The target is a DeoR/GlpR family DNA-binding transcription regulator from Aeromonas.

Target sequence: MALINPGDIIMLDASSTCWYLAEALPDISMTVITNSFRNVLSLAVKKNIKTIAIGGEYSEKYAAFVGTIASGNISQYRVDTLFFSCAAYSKGSGVWENNEINASTKKVMLASARQKVLLADTRKENRSGIVRICQFNDVDVILTEKDENNIRQLSRYKK

Starting minibinder: MDPLFKVIFLRQLVDTLRFLERRARRRGGATEEEREDMAYIRAVIEIIERAKESDDLDDYRPYIRRFSRIMRRNQ

Modelled complex:
Amino acid sequence: MALINPGDIIMLDASSTCWYLAEALPDISMTVITNSFRNVLSLAVKKNIKTIAIGGEYSEKYAAFVGTIASGNISQYRVDTLFFSCAAYSKGSGVWENNEINASTKKVMLASARQKVLLADTRKENRSGIVRICQFNDVDVILTEKDENNIRQLSRYKK
Amino acid sequence: MDPLFKVIFLRQLVDTLRFLERRARRRGGATEEEREDMAYIRAVIEIIERAKESDDLDDYRPYIRRFSRIMRRNQ
């Protein structure tokens, strides 16, 4: 029903948008899995959230744990929803990252999730990158800043 | 406030409100507390709709915290 429900198991990537989500996540009964050091810090203070930190080789550049061990740990989980970002996306060419390290980790995250929610602003639309992480049709929900208007129309729902 | 987070939070608020309203209709009504919760969510939706990209997330944390309590109370 909603994107985030009590009892859900979700995964967050290491993007700045997912960090905002971790900071502002409702403190409800749920599990959050992430390879981002700063996401773990934001979540750990929330009493009702079980935080699972994915360890591995720490990358200062991405502020995240990456590499074969991190990917192996991610693959042990089956999550309800993945929230992830990309460098570029296009209906015709897919969803893209600009480096192999991010792409490798994100491919494993995508494989672990039942629902895949892409968070991408429209500046990334109709572009490609270096590594395709999935086909466009593999993404279940795409949220951009344009979707605010559609959600505003729903907010005028009357009983 | 980050524009993508704004979209996520608005969707979460709206979906939660619609769930609570549907549940109240099936039960034949809502308690005073449930009506207060739904009214608060409606007010927060309006507040978040006006949020600017330049706004500090810290200014919105009280709304997030009370919304969290509403969600826990209605699990």

Every structure here, and every gain, loss or lack of change, is estimated by computation rather than measured.

## Position 6

What does K6R do in the binder's first helix? It is predicted to be neutral. Arginine keeps lysine's salt bridge to target E148, though it no longer packs against that residue. Either positive side chain seems adequate, and the starting design remains the current lead.

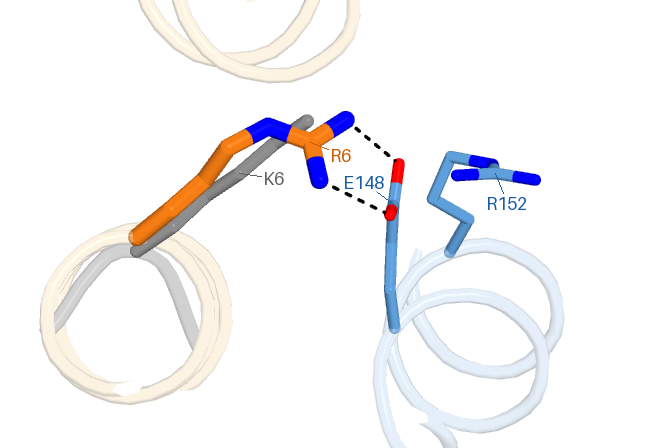
K6R beside target E148 and R152, with the old side chain gray, the new one orange and target residues blue. Here and below, any dashes link polar atoms that lie close in one sampled model; the text counts only contacts that most of the models share.

## Positions 5 and 10

How does F5R/L10F fare? The pair is predicted to be strongly deleterious, with no reliable binding pose. Binder F5 lies against target Y20, L21 and A24, and binder L10 against target E148. Burying a charge in that hydrophobic patch is a plausible cause, but the bulkier F10 could also contribute.

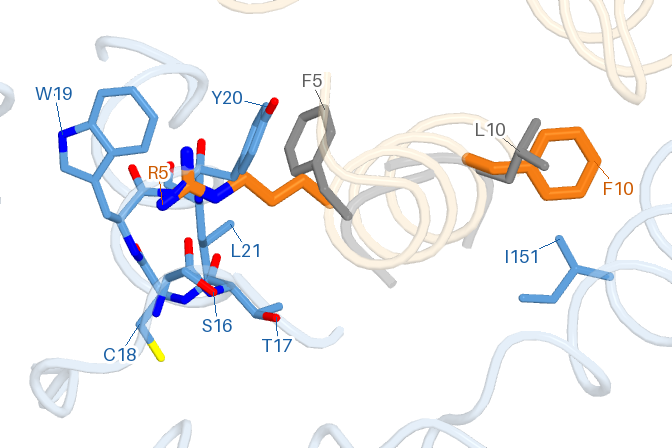
F5R/L10F overlaid on the earlier pose, near target Y20, L21 and I151.

## Positions 11 and 42

What about R11Y/R42Q, spanning the first two helices? The prediction is deleterious. Tyrosine keeps arginine's contacts with target L3 and I151 and adds A2 and L154, while the previously unengaged position 42 only grazes target R152. Binder V14 loses target S155, but the contacts offer no clear explanation.

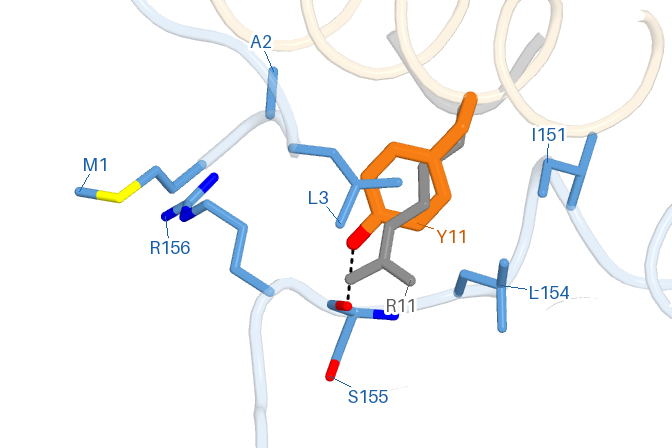
R11Y among target A2, L3, I151 and L154.

## Positions 4 and 11

And if the pair is L4A/R11Y? This mutant is predicted to be strongly deleterious, and no dependable pose emerges. Binder L4 nestles among target T17, L119, A120 and T144, a space alanine would largely leave empty. The previous mutant kept a pose with R11Y, so suspicion falls on L4A, though it is not tested alone.

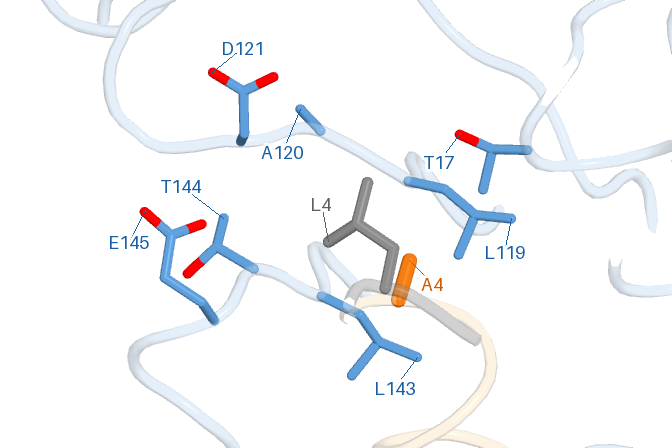
L4A near target T17, L119, A120 and T144.

## Position 5

What follows from F5I alone? The replacement is predicted to be beneficial. Isoleucine keeps phenylalanine's packing on target Y20 and L21 but gives up A24, while binder R18 gains target L154. A smaller hydrophobic side chain may let the helix settle more comfortably. This mutant becomes the current lead.

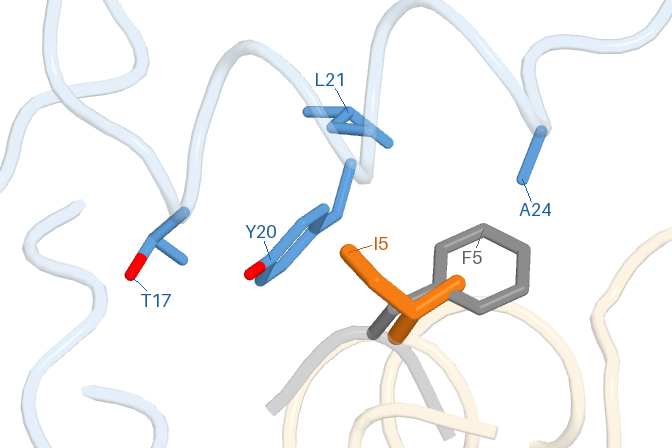
F5I facing target Y20, L21 and A24.

## Position 12

How does the first helix take Q12E? A strongly deleterious effect is predicted, with no trustworthy pose. Glutamine packs on target I4 and hydrogen-bonds to its backbone. Glutamate has nearly the same shape, so the likely problem is a negative charge in largely nonpolar surroundings.

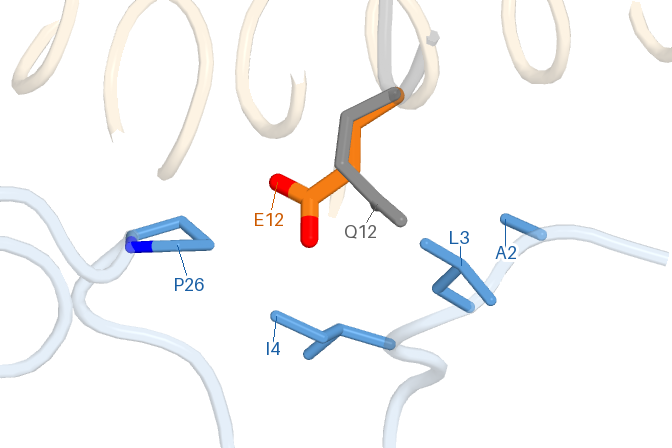
Q12E superimposed on the earlier pose, near target A2, L3 and I4.

## Positions 4 and 10

What happens with L4H/L10Q? Together they are predicted to be strongly deleterious, and the binder cannot be placed with confidence. Polar side chains replace one leucine beside target L119 and A120 and another against target E148. Lost hydrophobic packing is a reasonable inference, with neither replacement singled out.

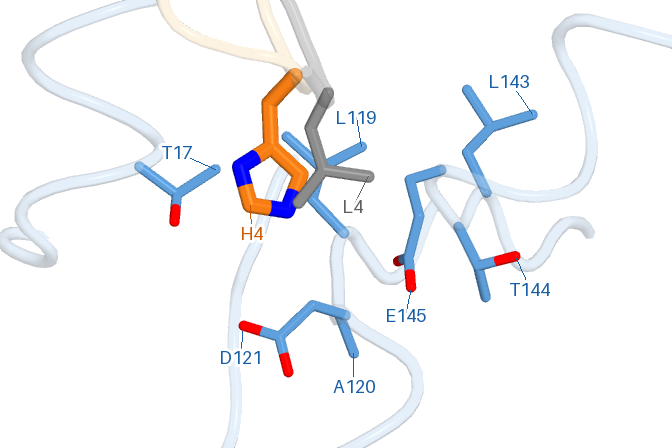
L4H laid over the earlier pose, near target T17, L119, A120 and T144.

## Positions 12 and 42

Where does Q12P/R42E take us? The combination is predicted to be beneficial. Proline gives up glutamine's hydrogen bond to target I4, and neither new residue makes a stable target contact. Elsewhere, binder P3, L4 and F9 gain target E145, D121 and E23, respectively. Proline may reshape the helix, or glutamate may suit nearby target R152; the contacts do not decide. Both replacements enter the current lead.

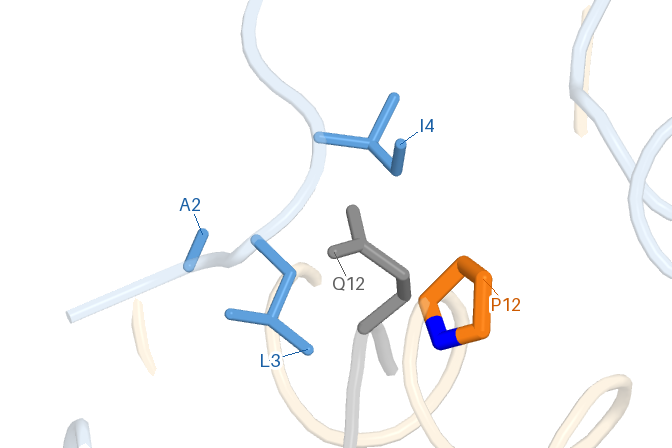
Q12P beside target A2, L3 and I4.

## Positions 18 and 19

What do we expect from the neighboring replacements R18N/F19W? Their predicted effect is neutral. Asparagine packs on target S155, which arginine only brushes, while tryptophan, like phenylalanine, finds no lasting partner. Even a new salt bridge from binder E42 to target R152 brings no net gain, so the current lead stays.

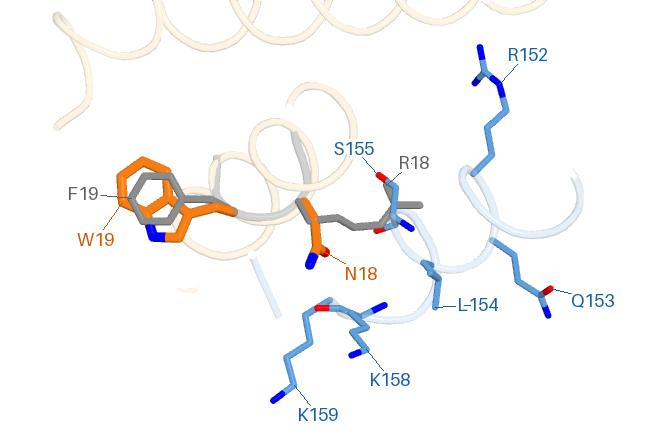
R18N/F19W near target R152, L154 and S155.

## Position 71

In the third helix, what does M71K do? It is predicted to be strongly deleterious. Lysine still lies on target P26 and I28, as methionine does, but binder F9, L10 and R11 lose contacts. The nonpolar patch probably accommodates a charge poorly, even when the side chain reaches the same neighbors.

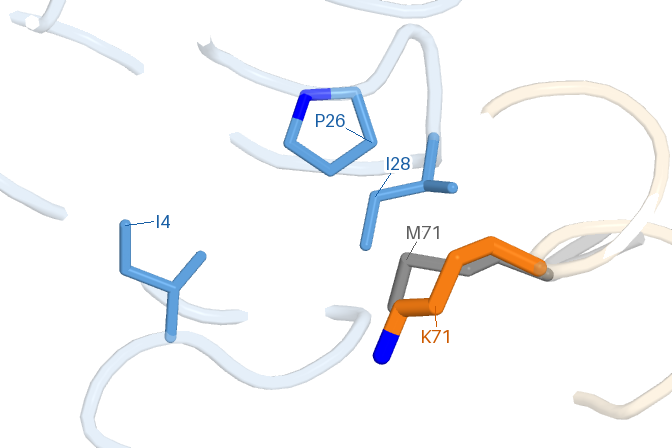
M71K against target P26 and I28.

## Positions 9 and 19

How does the aromatic pair F9Y/F19W perform? The prediction is beneficial. Tyrosine keeps phenylalanine's contact with target A24, adds Y20, and hydrogen-bonds to E23 instead of packing on it. Binder W19 now reaches target P6. The added hydroxyl and the larger ring could each help, and both are carried into the current lead.

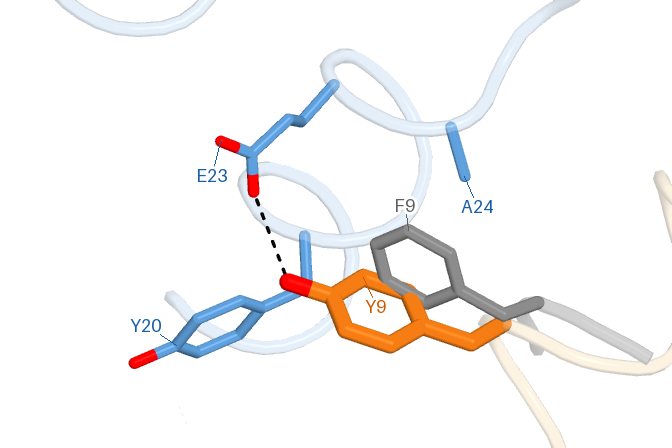
F9Y beside target Y20, E23 and A24.

## Positions 19 and 68

What is the effect of W19Y/S68R? This mutant is predicted to be strongly deleterious. Tyrosine preserves the contact with target P6. Arginine, however, loses serine's hydrogen bonds to target L25, D27 and K46, and merely packs on K46. Those losses suggest that a long, positive side chain fits this loop poorly, although W19Y may share responsibility.

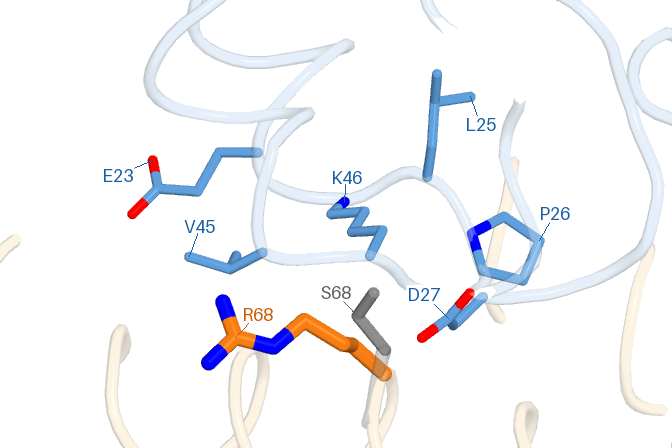
S68R near target L25, D27 and K46.

## Position 8

What comes of I8L, an exchange of isomers? It is predicted to be neutral. Leucine holds on to target T17 and L119 while releasing Y20 and L21. Hydrophobic bulk may matter more here than exact branching, and the current lead keeps isoleucine.

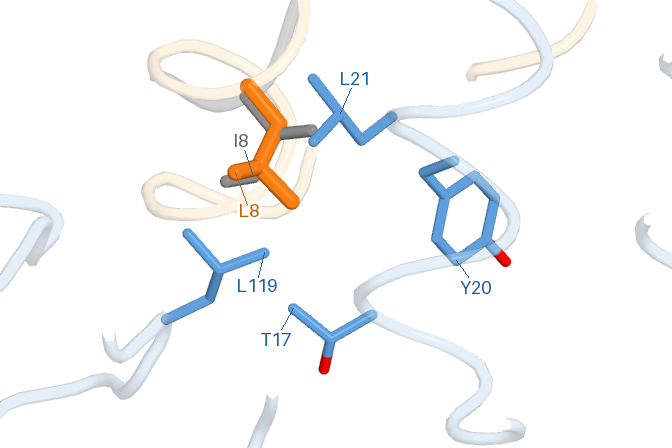
I8L among target T17, Y20, L21 and L119.

## Positions 12 and 68

And P12V/S68R? These replacements are predicted to be deleterious. In the current lead, binder P12 now packs on target I4, L21 and A24, which valine only skims. Arginine trades serine's hydrogen bonds for one to the backbone of target E23 and sits near positively charged K46. Looser packing and repulsion may both contribute.

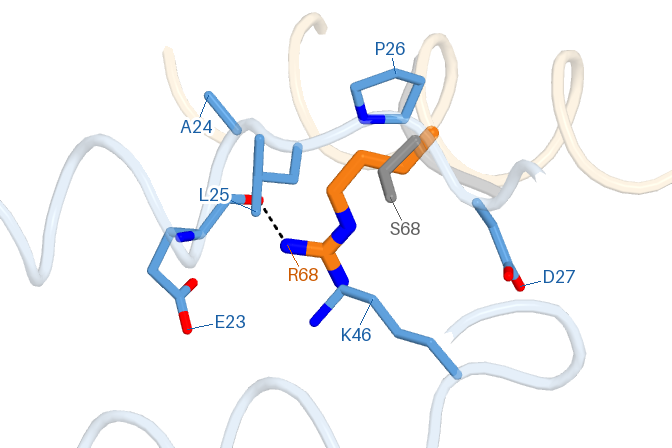
S68R near target E23, A24, D27 and K46.

## Position 72

Near the end of the third helix, how does R72L fare? The predicted effect is strongly deleterious. Arginine forms a salt bridge with target D27 and a hydrogen bond to the backbone of target V45. Leucine can make neither and rests on target I28 and N48 instead, apparently a poor substitute.

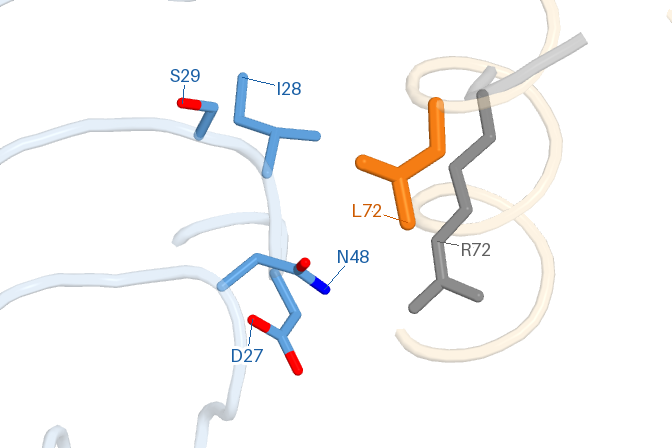
R72L near target D27, I28 and N48, with the old binder superimposed on the new pose.

## Positions 6 and 42

What does K6N/E42Y bring? It is predicted to be strongly deleterious, and the pose moves. Lysine's salt bridge to target E148 becomes a hydrogen bond, while glutamate's bridge to target R152 gives way to a hydrogen bond with the S155 backbone. The charge pairs may help position the binder, though their roles cannot be separated.

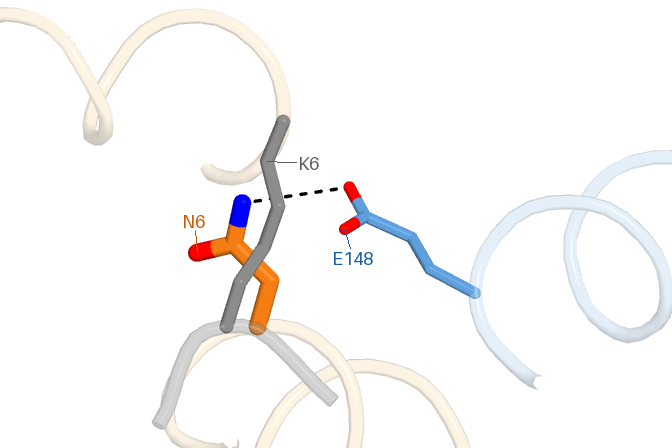
K6N beside target E148.

## Positions 18 and 65

How about R18S/R65N? The outcome is predicted to be neutral. Serine gives up firm packing on target L154 and S155, and asparagine drops the salt bridge to target E23. These contacts seem dispensable, perhaps because binder Y9 and R61 also engage E23 in the current lead, which is retained.

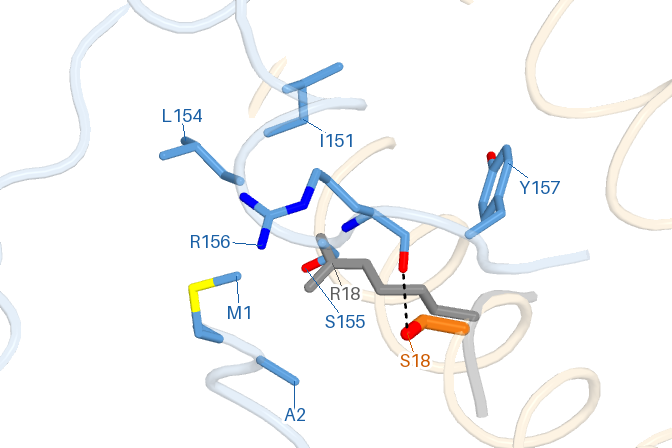
R18S near target L154, S155, R156 and Y157.

## Positions 2 and 18

What happens with D2N/R18K? The pair is predicted to be deleterious. In the opening loop, asparagine loses aspartate's faint contact with target R123; lysine keeps target L154 but not S155. Binder L10, E42 and S68 also lose contacts, and the modest local changes do not readily explain why.

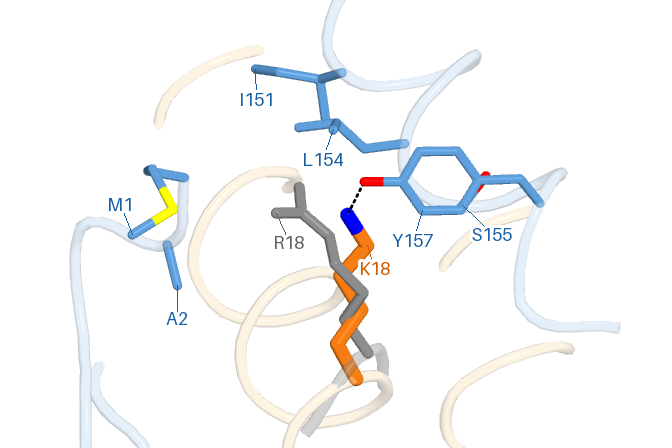
R18K near target I151, L154 and S155.

## Positions 67 and 71

What does F67W/M71T do to the third helix? A deleterious effect is predicted. Tryptophan stays on target P26, as phenylalanine does. Threonine also keeps P26 and adds a hydrogen bond to the backbone of target D27, but loses methionine's contact with I28. Poorer coverage of that nonpolar patch may be the cost, though the larger ring could also interfere.

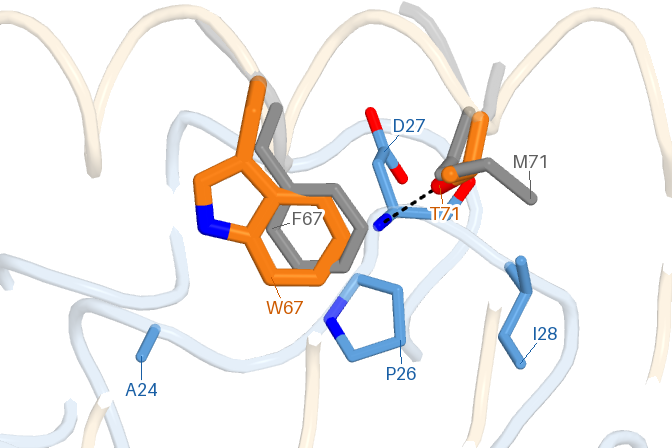
F67W/M71T near target P26, D27 and I28.

## What the target wants

The best design overall carries F5I/F9Y/Q12P/F19W/R42E and is predicted to be much better than the start, with a confidently modelled interface.

Final sequence: MDPLIKVIYLRPLVDTLRWLERRARRRGGATEEEREDMAYIEAVIEIIERAKESDDLDDYRPYIRRFSRIMRRNQ

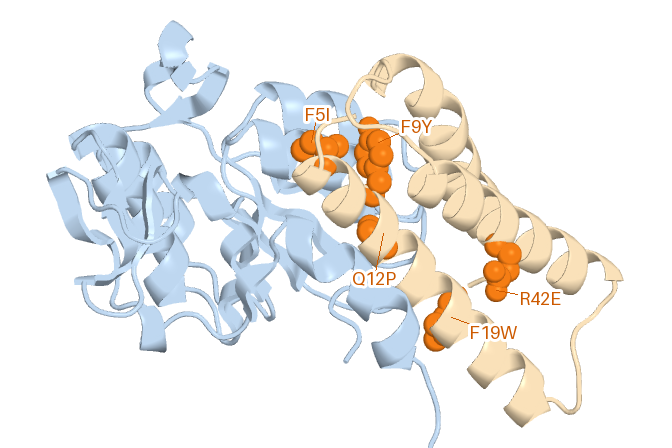
The final complex, with the target pale blue, the binder pale orange and side chains that differ from the start as orange spheres.

The predictions favor a hydrophobic face on the binder's first helix: leucine at 4 against target A120 and T144, isoleucine at 5 on Y20, isoleucine or leucine at 8 by T17 and L119, and leucine at 10 on I151. Binder Y9, P12 and W19 extend that face, though each arrives alongside another replacement.

Around it, they favor complementary charges: lysine or arginine at 6 for target E148, glutamate at 42 for R152, and arginine at 72 for D27. The third helix appears to need a small hydrogen-bonding residue at 68 for the target's L25 to D27 backbone, and a long nonpolar one at 71 for P26 and I28. Binder positions 18 and 65 look more permissive.

The predictions disfavor glutamate at 12, lysine at 71 and leucine at 72. On evidence from paired replacements, they also discourage a small or polar residue at 4, arginine at 5 or 68, and tyrosine at 11.